One methionine stood out in the binding site of the target, a GntR-family transcriptional regulator from Alphaproteobacteria: it met the starting 66-residue minibinder with both side chain and backbone. All structures and binding changes described here were computed, not measured.

Target sequence: MTKSSARTGGTLAKQVESQIEQDIVEGVFLPGDRLDEEELAARLNTSRTPIREALRTLASIGLVAVRPRSGATVSRPTMSEVIDLFEVVAEMEAFAARLAATRATDAELRTVAEMHDACEREAGTGDAQRYFDANGHFHRSIWEGAHNPMLVEQIRIVDRRVSPYRRQITFHPGRQSSSQTEHRQIADALAARDAEAAAEAMRDHVMILSDDALQLSRHLRL

Starting binder: GLEEEEELFQKAKKTKDIKALEELYEQLKALAIFYILLGFDDGEIYKEIKAKIKEVRKVLEELKAQ

The two are predicted to dock like this:
Amino acid sequence: MTKSSARTGGTLAKQVESQIEQDIVEGVFLPGDRLDEEELAARLNTSRTPIREALRTLASIGLVAVRPRSGATVSRPTMSEVIDLFEVVAEMEAFAARLAATRATDAELRTVAEMHDACEREAGTGDAQRYFDANGHFHRSIWEGAHNPMLVEQIRIVDRRVSPYRRQITFHPGRQSSSQTEHRQIADALAARDAEAAAEAMRDHVMILSDDALQLSRHLRL
Amino acid sequence: GLEEEEELFQKAKKTKDIKALEELYEQLKALAIFYILLGFDDGEIYKEIKAKIKEVRKVLEELKAQ
């Protein structure tokens, strides 16, 4: 239970969009799964119109593929495409960290430190979902400190596309502890207002997730 | 295949260990996703993973409804 869905407020279609996206991110719907409008409407206790609107929005950001006669499915990227997404996310978040080092207010940097503290509290508790949510808040606090709304808009789009895969990596044993070491490097660079160190620490942090995805595939004996 | 996952499932089911079942559920979903990304979702092991996901989810729902 996060505050994100309650804070979105707005149209029924936006609420439905958030619920479907959450199911995709959490793996209730797996890549390639069909997204049947009637089943979704029944499950979410709504009509098909807001379902169709939500699916169109999710398709526009690449989480869903819509076909005129077959309806919608969850997007099914290859491993190579997921790695490419991580590369894009890494560079965009590095840029946000660089900007935040110089543009964030002291109050905003205190918020980043608070979000880092929250991640530390959740790490190792055995509740990977709470850690994943706290991790998201930490990253978003840095994006907001960049004071570049065009960049933030683009990061949100690619972050949403990569989130199902980032979540699975985050849930892997040992990843949370390693992430906290990486987060500390980012937070320290921001506190020092060292723009290049912040960018490099963030880039490295996100790129490690790509490497972890590859190593996980080897351990699955595929 | 899924010998370790089956042992974990049966143990957690017998002891009604909801936390262990939730952890297994997440592990199985991760496994399914990586099989899909690597293009290995057309074999018998993947079919077993999908079936086990459904079994674990069903048991979780039953235990949480009690």

The binder's second helix lay across the site, with F34 and L37 against that methionine, target M79. Binder E26, D41 and K50 formed salt bridges with target R167, R76 and D33, respectively. Each mutant was compared with its parent, the best design up to that point.

## Mutant 1: I36T

I36T gave a predicted improvement in binding. Threonine kept the contact with target P31 and the backbone hydrogen bond to target R76 but no longer packed against that arginine, while binder F34 gained target S217. A smaller, more polar side chain may have suited this spot. The swap was carried forward.

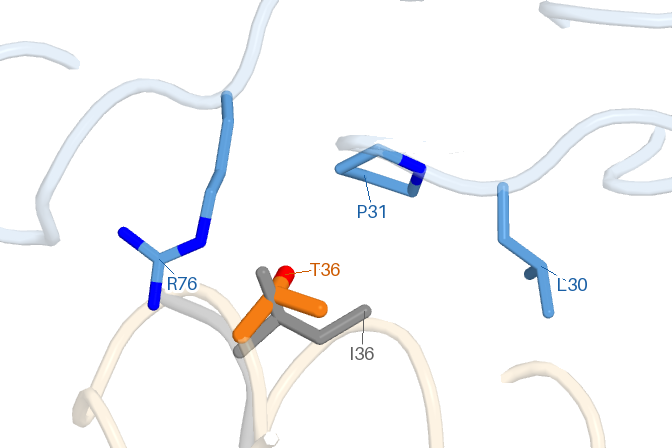
I36T beside target L30, P31 and R76, with the old side chain gray, the new one orange and target residues blue. Only one of the repeated predictions is pictured each time, with dashes for its possible hydrogen bonds; some don't hold up in repeat predictions, and the text doesn't count them.

## Mutant 2: L31Y and T36N

L31Y with T36N was a large predicted loss for binding. Tyrosine still rested on target L220, whereas asparagine left target P31 and engaged R76. Binder I33 and F34 lost target L30 and M79, respectively, which may have outweighed new contacts elsewhere.

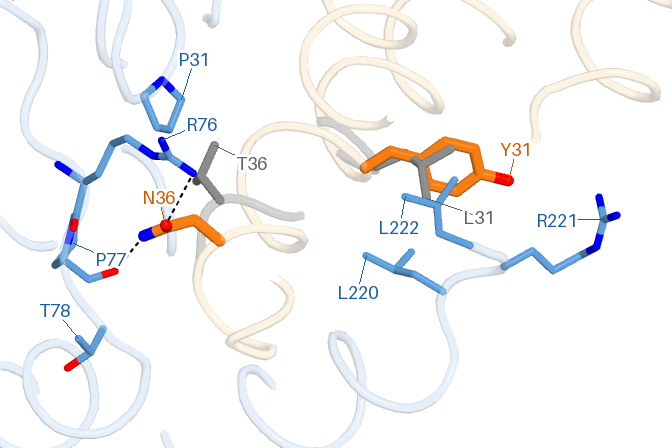
L31Y and T36N with target P31, R76 and L220.

## Mutant 3: K29D

K29D was expected to lower affinity sharply. The lysine had hydrogen-bonded to the backbone of target E26 and touched target G27, despite the like charge of target R167 nearby. The mutant could not be placed reliably; aspartate probably lacked the reach and the donor group for that bond.

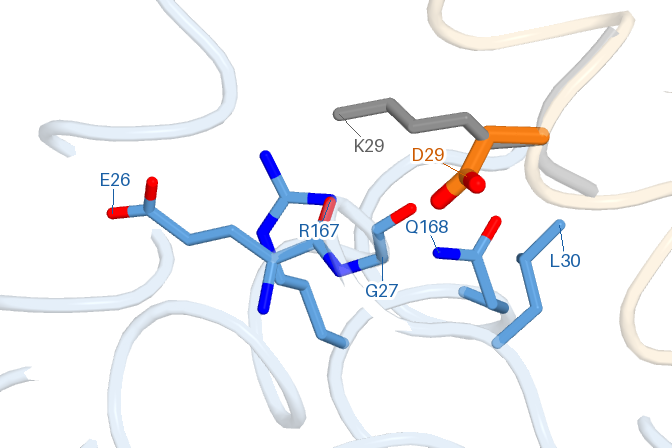
K29D overlaid on the parent's pose, near target E26, G27 and R167.

## Mutant 4: E26Y and L37D

With E26Y and L37D, modelled affinity came out far behind the parent's, and no dependable complex emerged. The swaps removed the salt bridge to target R167 and put a charge where leucine had met target P77, M79 and Y165. Either could have been responsible.

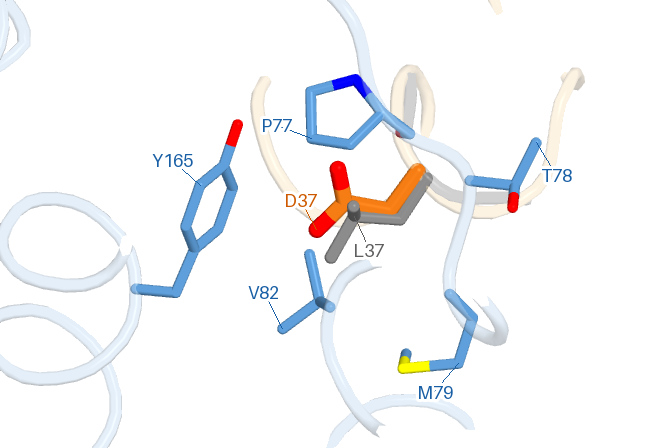
L37D overlaid on the parent's pose, near target P77, M79 and Y165.

## Mutant 5: L38P

L38P gave a binder predicted to be severely impaired. Leucine had leaned on target S217, and the mutant's placement was uncertain. Proline, which lacks a backbone amide hydrogen, plausibly distorted the end of the interface helix.

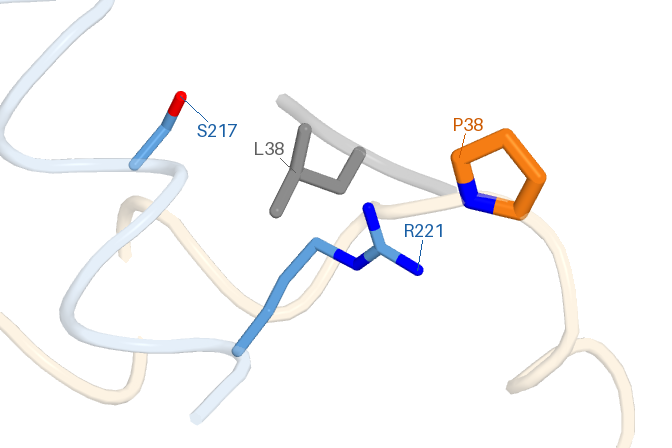
L38P overlaid on the parent's pose, near target S217 and R221.

## Mutant 6: T36R and F40V

T36R with F40V was a heavy loss for computed binding. Arginine hydrogen-bonded to the backbone of target P31 but brought its positive charge close to target R76, a likely source of repulsion. Binder residue 40 made no stable target contact before or after, although an indirect effect remained possible.

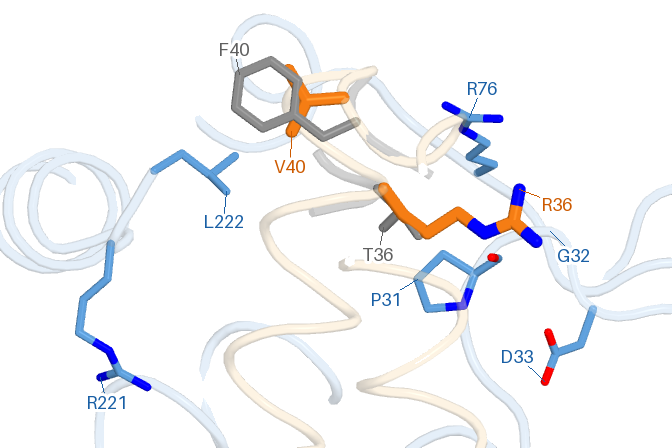
T36R and F40V with target P31, R76, R221 and L222.

## Mutant 7: K29S and K50I

K29S and K50I together were expected to reduce affinity greatly. In the parent, K29 bonded to the backbone of target E26, while K50 paired with target D33 and lay against target L30. The mutant had no well-defined binding mode, perhaps because the shorter side chains could not replace those polar links.

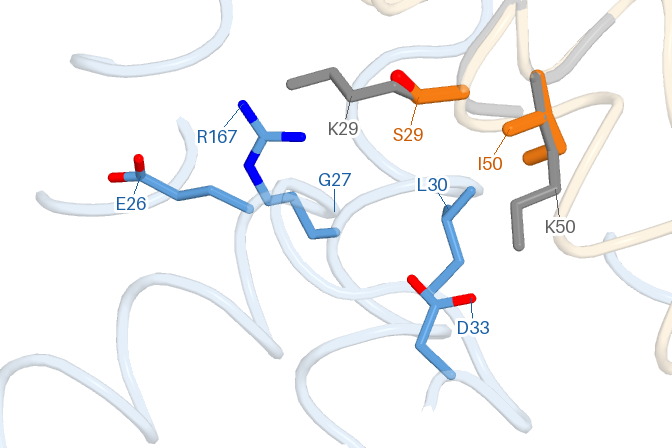
K29S and K50I overlaid on the parent's pose, near target E26, L30 and D33.

## Mutant 8: G39A

The predicted affinity of G39A fell far behind the parent's. This loop glycine had only grazed target R76, and alanine made no lasting contact; binder T36 gained packing on R76, while F34 lost target M79. These shifts hardly explained so large a drop. The loop may have needed a backbone conformation favored by glycine.

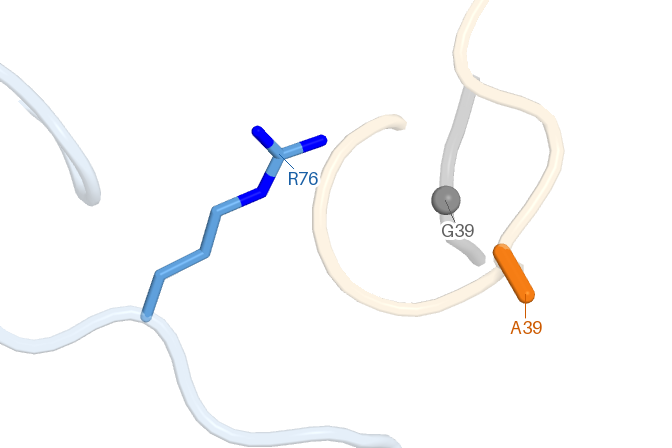
G39A beside target R76.

## Mutant 9: T36W and L37F

T36W with L37F yielded a much poorer binder in the prediction. The parent's residues had fitted against target P31, P77, M79 and Y165, but the mutant's position was unresolved. One or both aromatic side chains may have been too bulky.

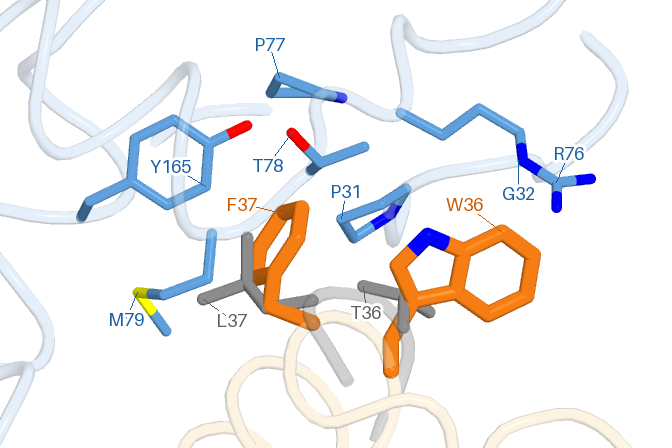
T36W and L37F with target P31, R76, M79 and Y165.

## Mutant 10: L31V and I33N

L31V with I33N was a major predicted loss, with no trustworthy bound structure. Binder L31 had touched target L220, and I33 had spanned target L30, P31, Y165 and Q168. Asparagine probably matched that largely nonpolar patch poorly, though the shorter valine could also have contributed.

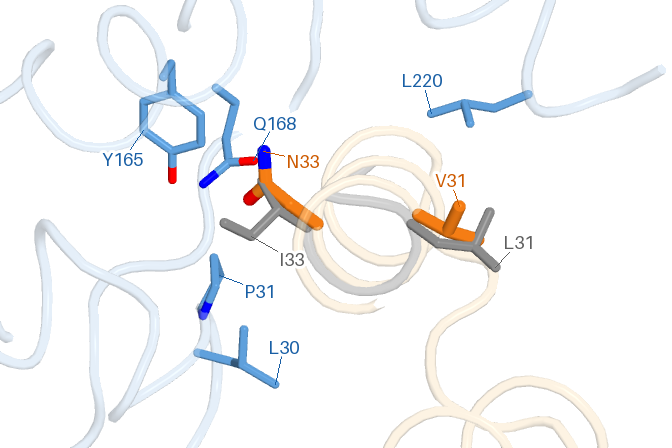
L31V and I33N overlaid on the parent's pose, near target L30, P31, Y165 and L220.

## Mutant 11: L31Y and Y46L

L31Y and Y46L were expected to lower affinity. Residue 31 again stayed on target L220, while residue 46, in the binder's third helix, lost its glancing contact with target L30 and P31. Binder F34 lost target S217, but K29 and Y35 gained packing, so the contacts offered no clear explanation.

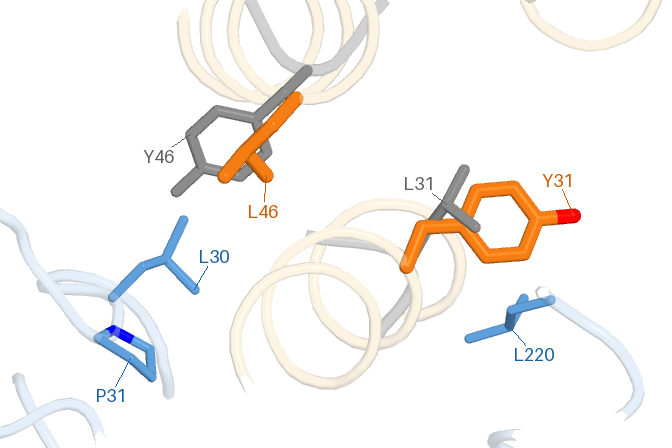
L31Y and Y46L with target L30, P31 and L220.

## Mutant 12: F34I and D41L

With F34I and D41L, computed affinity trailed the parent's by a wide margin, and the binder's orientation was uncertain. The swaps removed both the ring that lay among target M79, A213, L216, S217 and L220 and the salt bridge to target R76. Their effects could not be separated.

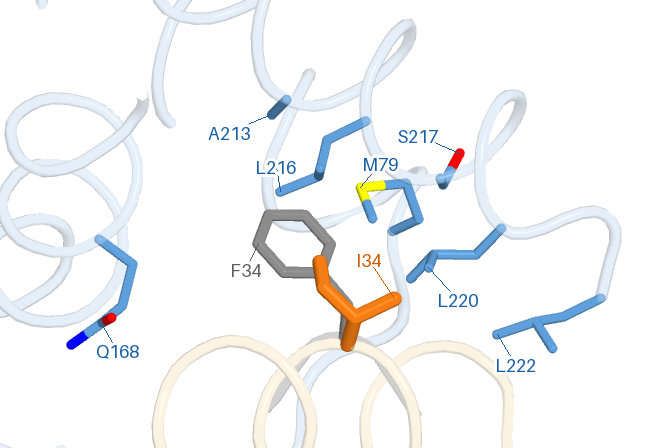
F34I among target M79, A213, L216, S217 and L220.

## Mutant 13: A30Y and F34T

A30Y with F34T gave a binder predicted to be impaired. Where alanine had scarcely reached the target, tyrosine hydrogen-bonded to target H172 and packed against L216 and H219. Threonine kept target L216, S217 and L220 but lost M79 and A213. The added contacts may not have made up for the missing phenyl ring.

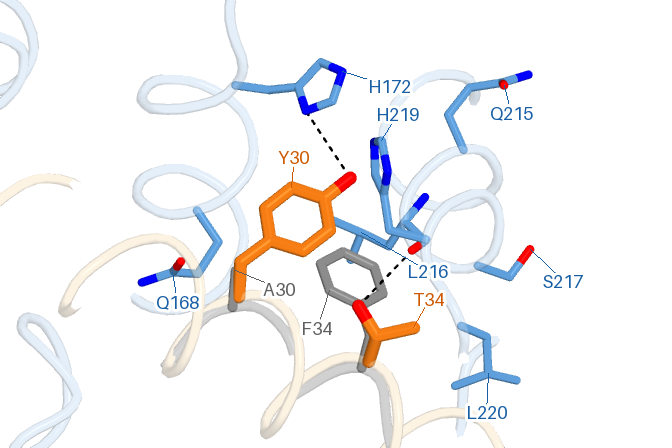
A30Y and F34T with target H172, L216, H219 and L220.

## Mutant 14: L37G and L38V

L37G with L38V was a loss for modelled binding. Glycine gave up the packing on target P77, M79 and Y165 and the backbone bond to M79, while valine lost target S217. The salt bridge from binder D41 to target R76 also disappeared, suggesting that this end of the helix had loosened.

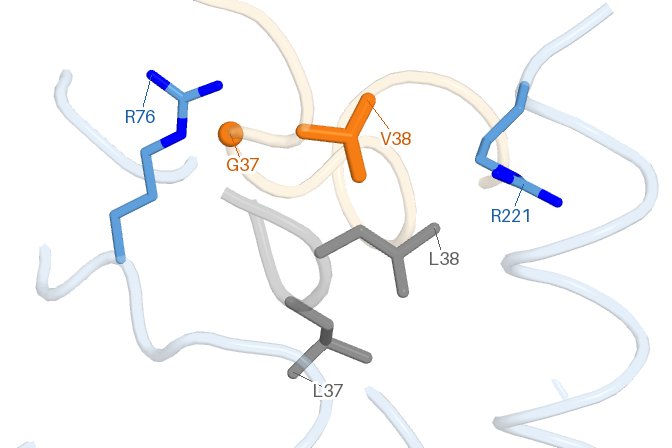
L37G and L38V near target R76 and R221, with the parent overlaid on the mutant's pose.

## Mutant 15: L38D and F40L

L38D and F40L were expected to raise affinity. Aspartate hydrogen-bonded to target S217, which leucine had merely touched, while binder residue 40 had no persistent contact in either form. A polar partner may have suited the serine, although neither swap was tested alone. Both were carried forward.

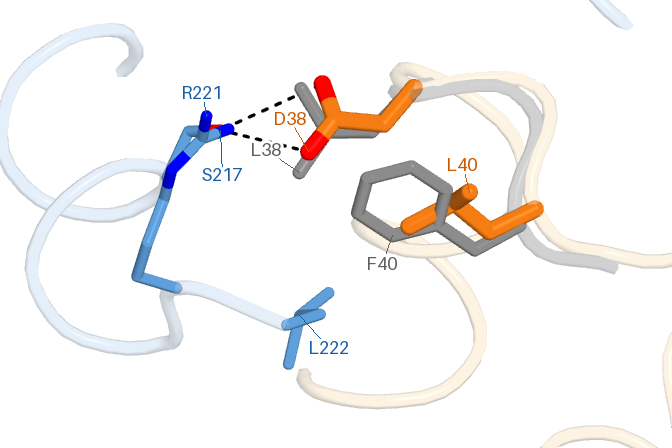
L38D and F40L with target S217, R221 and L222.

## Mutant 16: E4K and L31M

With E4K and L31M, predicted affinity came out ahead of the parent's. The flexible methionine kept target L220 and also reached L222, and binder L2, F34 and Y35 gained target L222, Q168 and R221, respectively. Residue 4, in the binder's first helix, made no stable contact, but an effect of its charge reversal could not be excluded. Both swaps were retained.

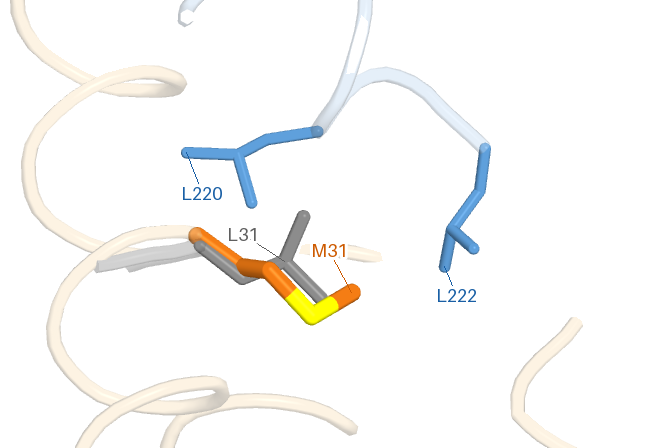
L31M beside target L220 and L222.

## Mutant 17: L37A and D38N

L37A with D38N produced a weaker predicted binder. Alanine kept the packing and backbone bond with target M79 but lost P77 and Y165. Asparagine preserved the hydrogen bond to target S217 but not the salt bridge that D38 made with target R221 in this parent. Either loss could have mattered.

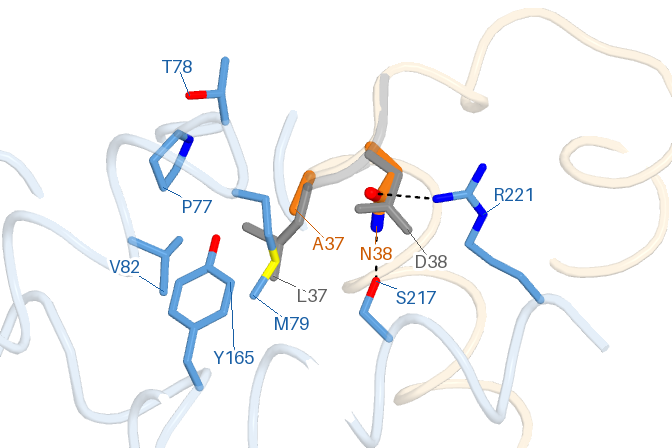
L37A and D38N with target P77, M79, Y165, S217 and R221.

## Mutant 18: L40F

L40F, a return to the starting residue, was a predicted loss for binding. Both side chains lay against target R221, so the contacts did not explain the result. The single swap nevertheless indicated a preference for leucine in this parent, which was kept.

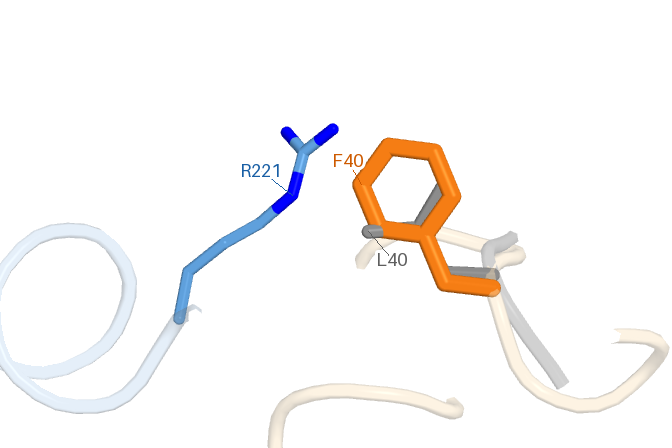
L40F beside target R221.

## Final design

Mutant 16 was the best overall, carrying E4K, L31M, I36T, L38D and F40L. It was predicted to bind far better than the starting design, and its interface was modelled with confidence.

Final binder: GLEKEEELFQKAKKTKDIKALEELYEQLKAMAIFYTLDGLDDGEIYKEIKAKIKEVRKVLEELKAQ

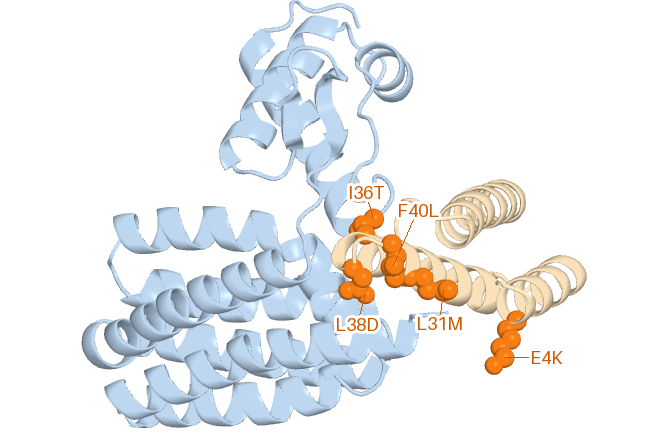
The final complex, with the target pale blue, the binder pale orange and side chains that differ from the start as orange spheres.

## What the predictions favored

The predictions favored a helix with a hydrophobic center: binder I33 against target L30, P31 and Y165, an aromatic F34 between target M79 and L216, and a leucine at 37 against target P77, M79 and Y165. Polar links surrounded it, from binder K29 to the backbone of target E26, and from binder E26, D38, D41 and K50 to target R167, R221, R76 and D33, respectively. At the edges, the best binder had a small polar threonine at 36, methionine at 31, glycine at 39 and leucine at 40.

Single swaps argued against aspartate at binder position 29, proline at 38, alanine at 39 and phenylalanine at 40. Paired swaps argued, less certainly, against polar residues in the hydrophobic center, smaller ones at 34 or 37, an aromatic ring at 37, bulk or positive charge at 36, and removal of the surrounding salt bridges.